Substitutions in a minibinder directed at glutathione peroxidase

The binder, a miniprotein of 83 residues, covered a patch of loops and short helical stretches on its target, glutathione peroxidase. On this surface a tryptophan, a cysteine, a proline and a histidine lay in succession, bordered by charged side chains and exposed backbone. All structures and binding effects described here were model predictions, and experiments might show otherwise.

Target sequence: MAVKDLVNNSIDENTVTIFSKSWCPHCKAAKALFEAKYPDVQKKIFELDLMDEGAEIQNYLYEKTGQRTVPNVFVKKEHIGGNDDTQAANKSGKLQTLINA

Starting binder: SIEAILEFLDRVANDRELLERLLGDFEPSVVRVTLKAYEEGKFLELAREIILKNPNPKDKDDAFEMVAYLIWDQVESSDDDNR

Initially, the binder's fifth helix laid M66, Y69, L70, W72 and D73 against target residues W23 to H26, while its D62 and E65 paired with target K21. A binder loop carrying F26 and E27 met target T69 and G82 to D84. Each candidate was made from the best design so far, the incumbent, and compared with it.

1. The V30A and E65K variant was predicted to lose affinity for the target. Binder V30, in the third helix, had rested on target H26, while E65 had formed a salt bridge with target K21 and a hydrogen bond to the V70 backbone. The candidate could not be placed reliably on the target. Repulsion between the lysines was a plausible cause, although the substitutions were not tested separately.

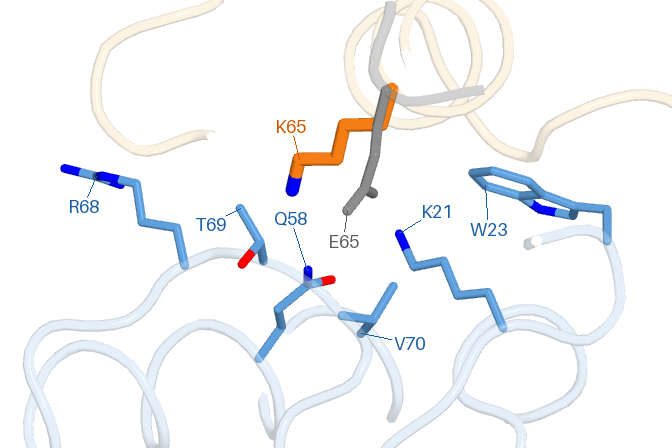
E65K is shown near target K21 and V70, with the old side chain in gray, the new in orange and target residues in blue. In every panel, a dashed line is a polar contact in that particular model; the text counts only contacts that most of the models share.

2. For E27L, the prediction was a setback. The loop glutamate had lain against target G82 to D84 and hydrogen-bonded to the backbone of N83 and D84, despite the nearby negative charge of D84. A leucine side chain cannot form such bonds, which may explain why no dependable binding arrangement emerged.

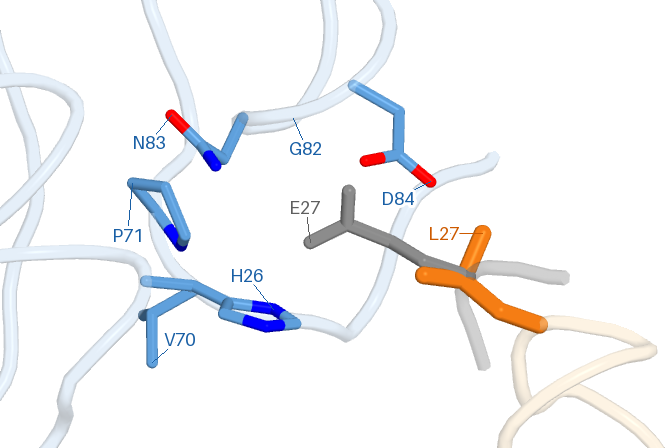
E27L is shown beside target G82, N83 and D84.

3. D25P appeared inconsequential for modelled binding. The loop aspartate had only grazed target Y62 and T69, and proline still grazed T69, so little was apparently at stake. Contacts with target H26 shifted among binder residues, and the starting design remained the incumbent.

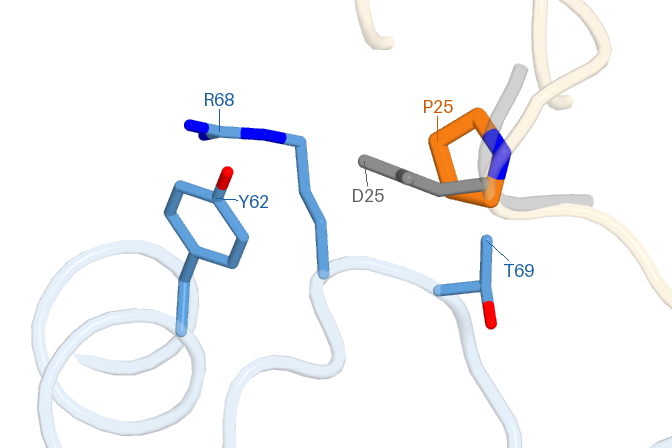
D25P is shown with target Y62, R68 and T69.

4. With F26Y included, the binder was expected to outbind the incumbent, and the substitution was carried forward. Phenylalanine had packed against target T69, whereas tyrosine reached R68 as well, and binder Y69 also settled against T69. The hydroxyl probably suited this polar edge of the site while the ring preserved the existing packing.

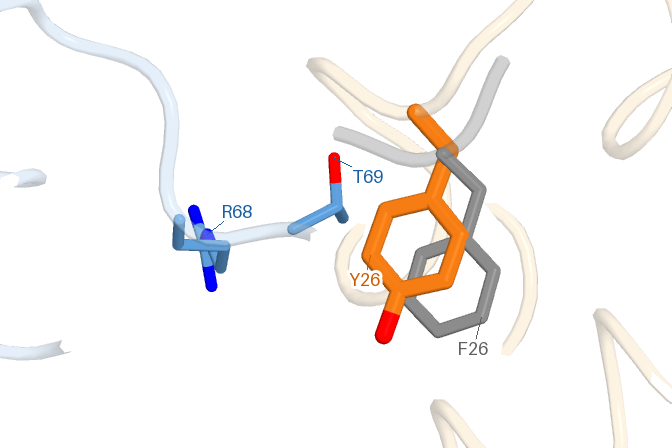
F26Y is shown against target R68 and T69.

5. The G24R variant was predicted to keep the incumbent's affinity and was not retained. Neither residue held a steady contact with the target from this loop position. Binder Y26 lost its packing on target R68, and binder Y69 on target T69, without evident cost.

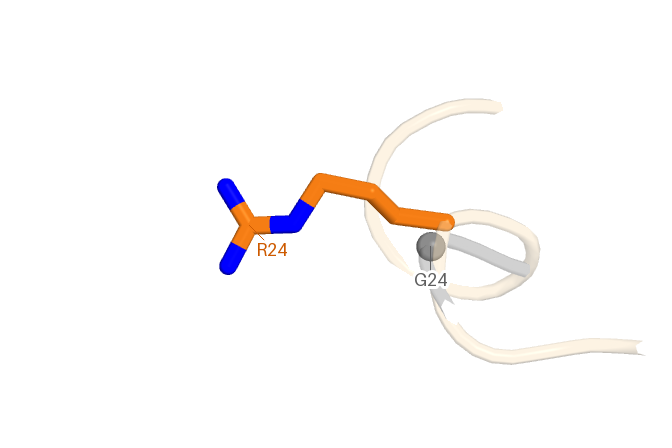
G24R is shown with no target residue close enough to draw.

6. Together, G24R, D25G and Y69M amounted to a predicted improvement and gave the new incumbent. Binder D25, which by now formed a salt bridge with target R68, gave way to a glycine bonded to R68 backbone to backbone, and binder R24 also made a backbone hydrogen bond with R68. Glycine's flexibility may have permitted this fit. In the fifth helix, methionine kept the tyrosine's packing on target W23, H26 and T69, though not C24. Binder E27 lost its backbone bonds to target N83 and D84. G24R alone had been neutral, but the gain could not be assigned to any single substitution.

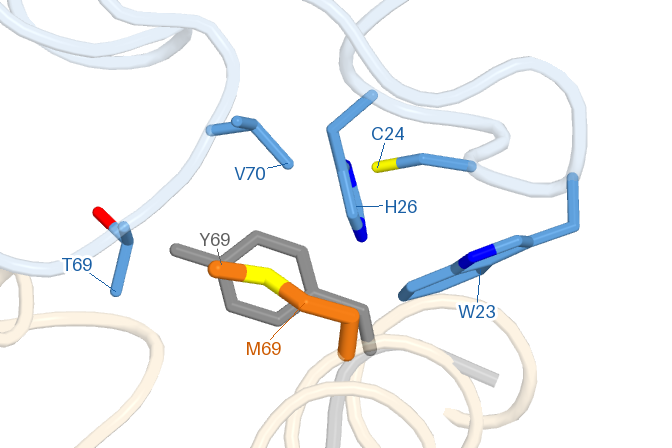
Y69M is shown among target W23, C24, H26 and T69.

7. The combination of M69R, D73I and E76H appeared severely detrimental to modelled binding. Within the fifth helix, R69 packed on target W23, C24 and H26 and bonded to the V70 backbone, but lost T69. Binder I73 stayed on target P25, and H76 lost the glutamate's faint touch on target H26. The cost of partly burying a charge at position 69 was one possible explanation.

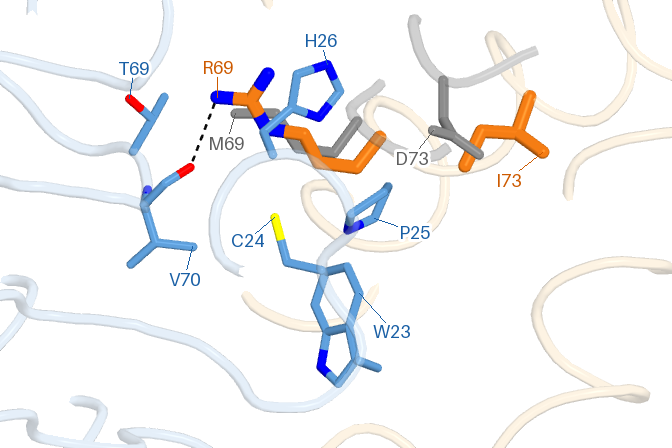
M69R and D73I are shown with target W23, C24, P25, H26 and V70.

8. With V33Q included, the binder was expected to underperform the incumbent. This third-helix position had no stable target contact before or after. Elsewhere, binder E27 regained a bond to target N83 and binder W72 left target D84. The contacts did not clearly explain the loss, though glutamine may have disturbed the binder's own packing.

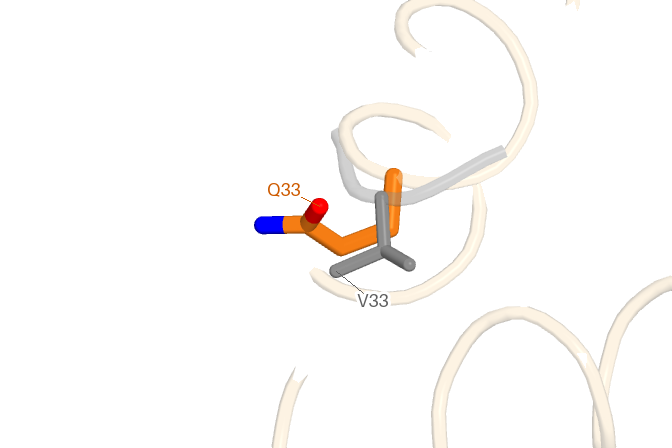
V33Q is shown without target residues, none being nearby.

9. The E27R variant was predicted to lose a great deal of affinity. The glutamate had by then only skimmed target T69 and G82 to D84, whereas arginine formed salt bridges with D84 and D85. Binder K58 lost its packing on target D49, but the contacts hardly accounted for so large a decline. Complementary charge was evidently not sufficient here.

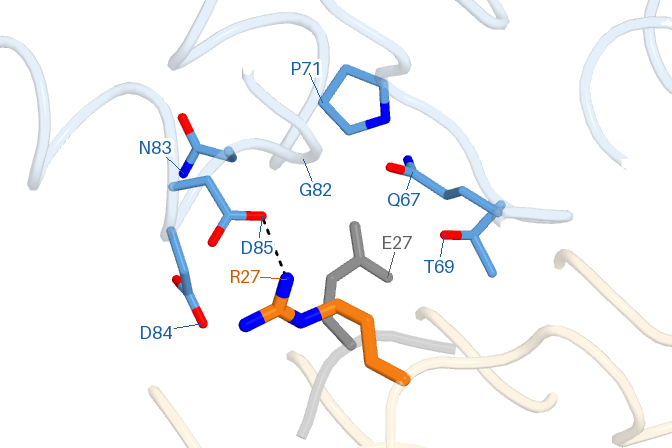
E27R is shown near target T69, N83, D84 and D85.

10. For Q74R, the computed result was an improvement, and it joined the incumbent. Neither side chain at this fifth-helix position engaged the target steadily, so contacts offered no explanation. An effect on helix stability or on the acidic binder's overall charge was conceivable.

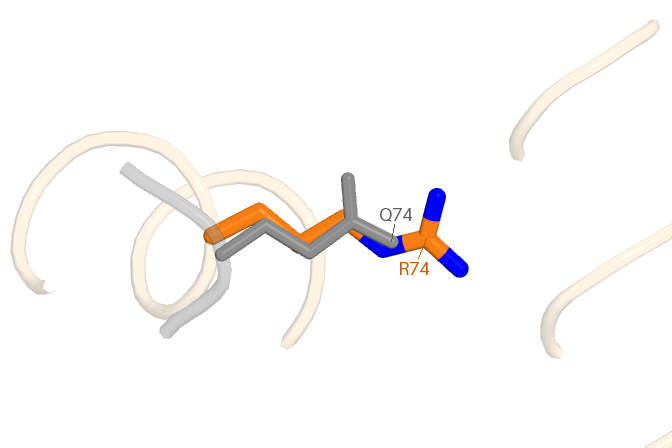
Q74R is shown with no target residue within drawing range.

11. W72S with E76R appeared beneficial to predicted binding, and both were kept. In the fifth helix, tryptophan had packed on target H26 and D84, while serine merely brushed H26. Binder E76 had sat near the like-charged target D84, whereas arginine lightly touched P25, H26 and N83. Binder M69 left target W23 but gained a backbone hydrogen bond with H26, and binder K58 bonded to the target D49 backbone. Relief of repulsion may have outweighed the lost packing, although neither substitution was isolated.

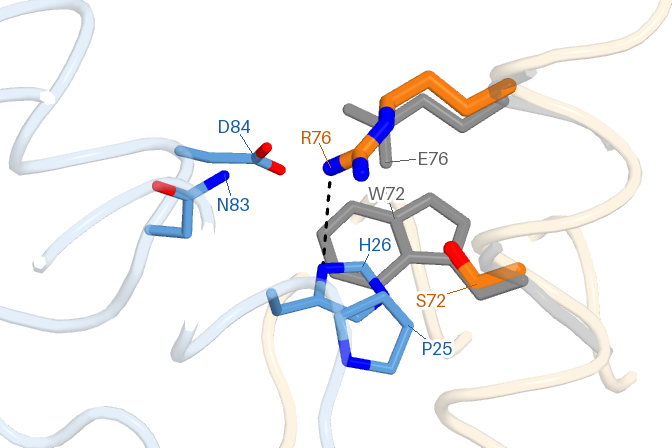
E76R and W72S are shown with target P25, H26, N83 and D84.

12. With E27R and M66R included, the binder was expected to fall far short of the incumbent. Binder residue 27 exchanged a hydrogen bond to target T69 for packing on Q67 and a salt bridge with D85, while binder R66 lay on target W23 as methionine had. The salt bridge from binder D62 to target K21 disappeared, as did binder K58's packing on target D49 and its bond to M51. Since E27R had already been costly alone, the effect of M66R remained uncertain.

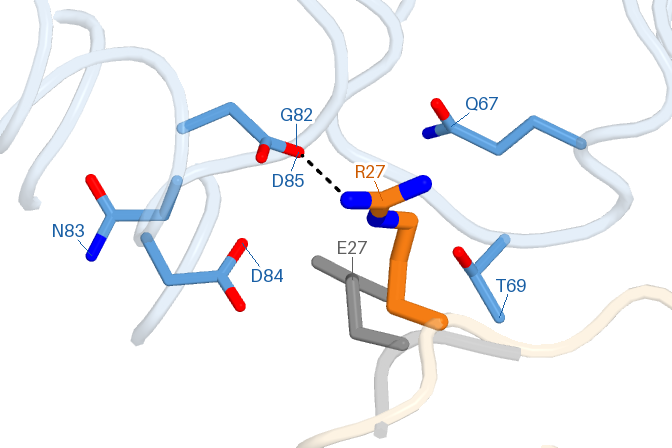
E27R is shown alongside target Q67, T69 and D85.

13. The Y26N and M69N variant was predicted to lose much affinity, and no reliable complex was obtained. Binder Y26 had covered target R68 and T69, and binder M69 had covered target H26 and T69. Short, polar asparagines probably could not replace this packing from the loop and helix at once.

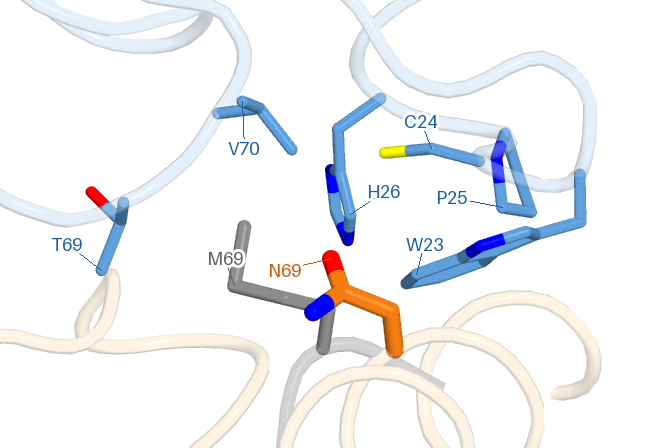
M69N is shown with target W23, H26 and T69.

14. For E27S, E45P and L70Y together, the prediction was a setback. Binder S27 lost the hydrogen bond to target T69 and scarcely reached D84. Binder Y70 retained leucine's packing on target W23 and P25 and added a bond to the W23 backbone. Position 45 made no steady target contact, but proline there may have strained the binder's fourth helix. Either that strain or the lost bond could have been responsible.

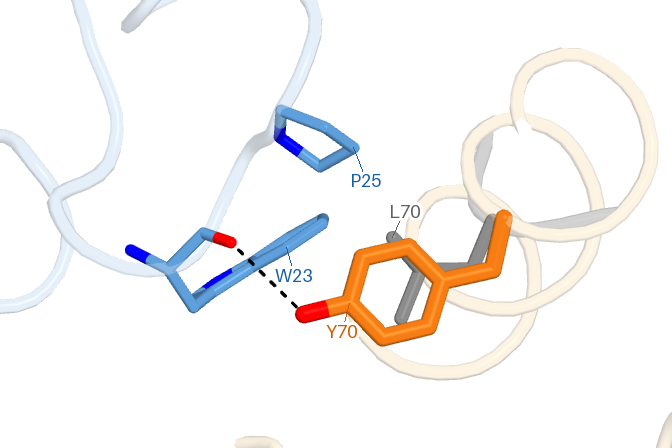
L70Y is shown against target W23 and P25.

15. G25Y with M69F appeared strongly detrimental to computed binding. Binder Y25 packed on target Y62 and R68, but the backbone bonds from binder positions 24 and 25 to R68 vanished, along with binder Y26's packing on it. Binder F69 lay on target W23, C24 and H26, giving up T69 and the bond with H26. Disruption of the loop seemed a likely contributor, though the phenylalanine could not be excluded.

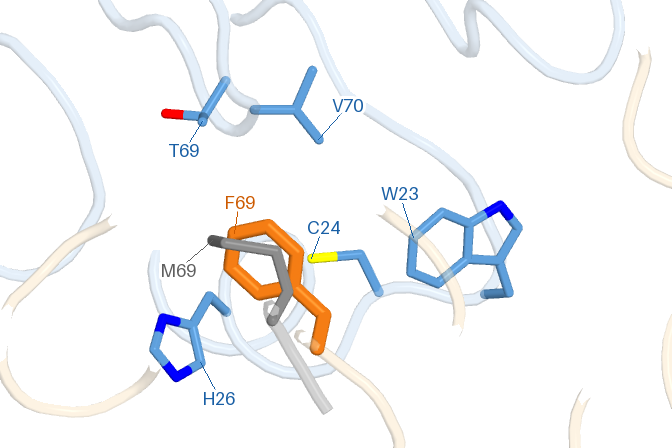
M69F is shown among target W23, C24, H26 and T69.

16. With L70F included, the binder was expected to track the incumbent closely, and leucine was retained. Both side chains packed from the fifth helix onto target W23 and P25, suggesting that leucine already covered this nonpolar spot adequately. A new hydrogen bond from binder S72 to target H26 brought no clear benefit.

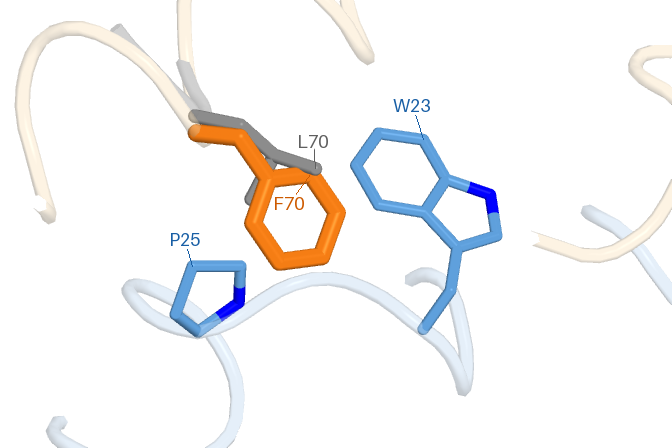
L70F is shown beside target W23 and P25.

17. The R24W and D73S variant was predicted to lose affinity heavily. Binder W24 made only glancing contact with target R68, and the loop again lost its backbone bonds and Y26 packing there. Binder S73 remained on target P25, as aspartate had. The loop was therefore the likelier source of the loss, although the substitutions were not separated.

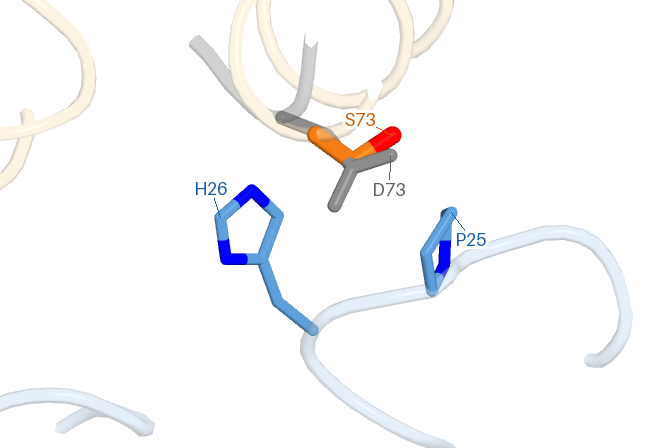
D73S is shown with target P25 and H26.

The best design overall was candidate 11, which carried G24R, D25G, F26Y, Y69M, W72S, Q74R and E76R. It was predicted to bind far better than the starting design, and its interface was modelled with confidence.

Final binder: SIEAILEFLDRVANDRELLERLLRGYEPSVVRVTLKAYEEGKFLELAREIILKNPNPKDKDDAFEMVAMLISDRVRSSDDDNR

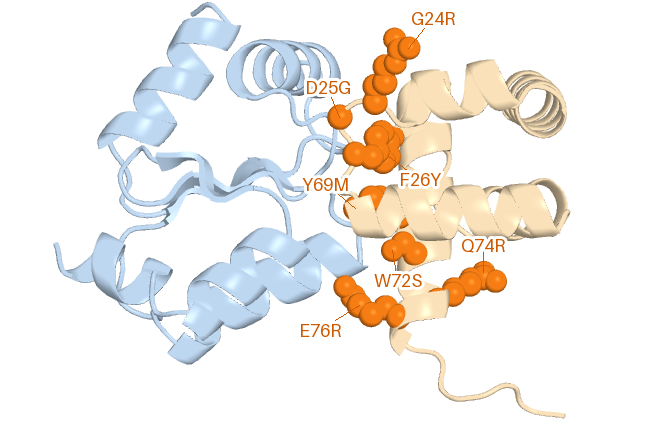
The final complex is shown with the target in pale blue, the binder in pale orange and the side chains that differ from the start as orange spheres.

The predictions favored a binder loop fitted closely to target R68 and T69, with R24 and a flexible G25 making backbone bonds, tyrosine packing at 26, and glutamate hydrogen-bonding at 27. Over target W23, P25 and H26 they favored nonpolar binder side chains: methionine at 66 and 69, and leucine or phenylalanine at 70. Polar anchors surrounded this patch, with binder D62 and E65 pairing with target K21, binder K58 bonding to the backbone of target L48, D49 and M51, and binder S29 bonding to target D84. At the periphery, arginine was preferred at binder position 74, as was serine at 72 together with arginine at 76.

The clearest choices to avoid in the binder were leucine or arginine at 27 and glutamine at 33. On the weaker evidence of combined substitutions, the predictions also disfavored aromatic residues at 24 or 25, charge reversal at 65, asparagine at 26, arginine, asparagine or phenylalanine at 69, and proline within the fourth helix.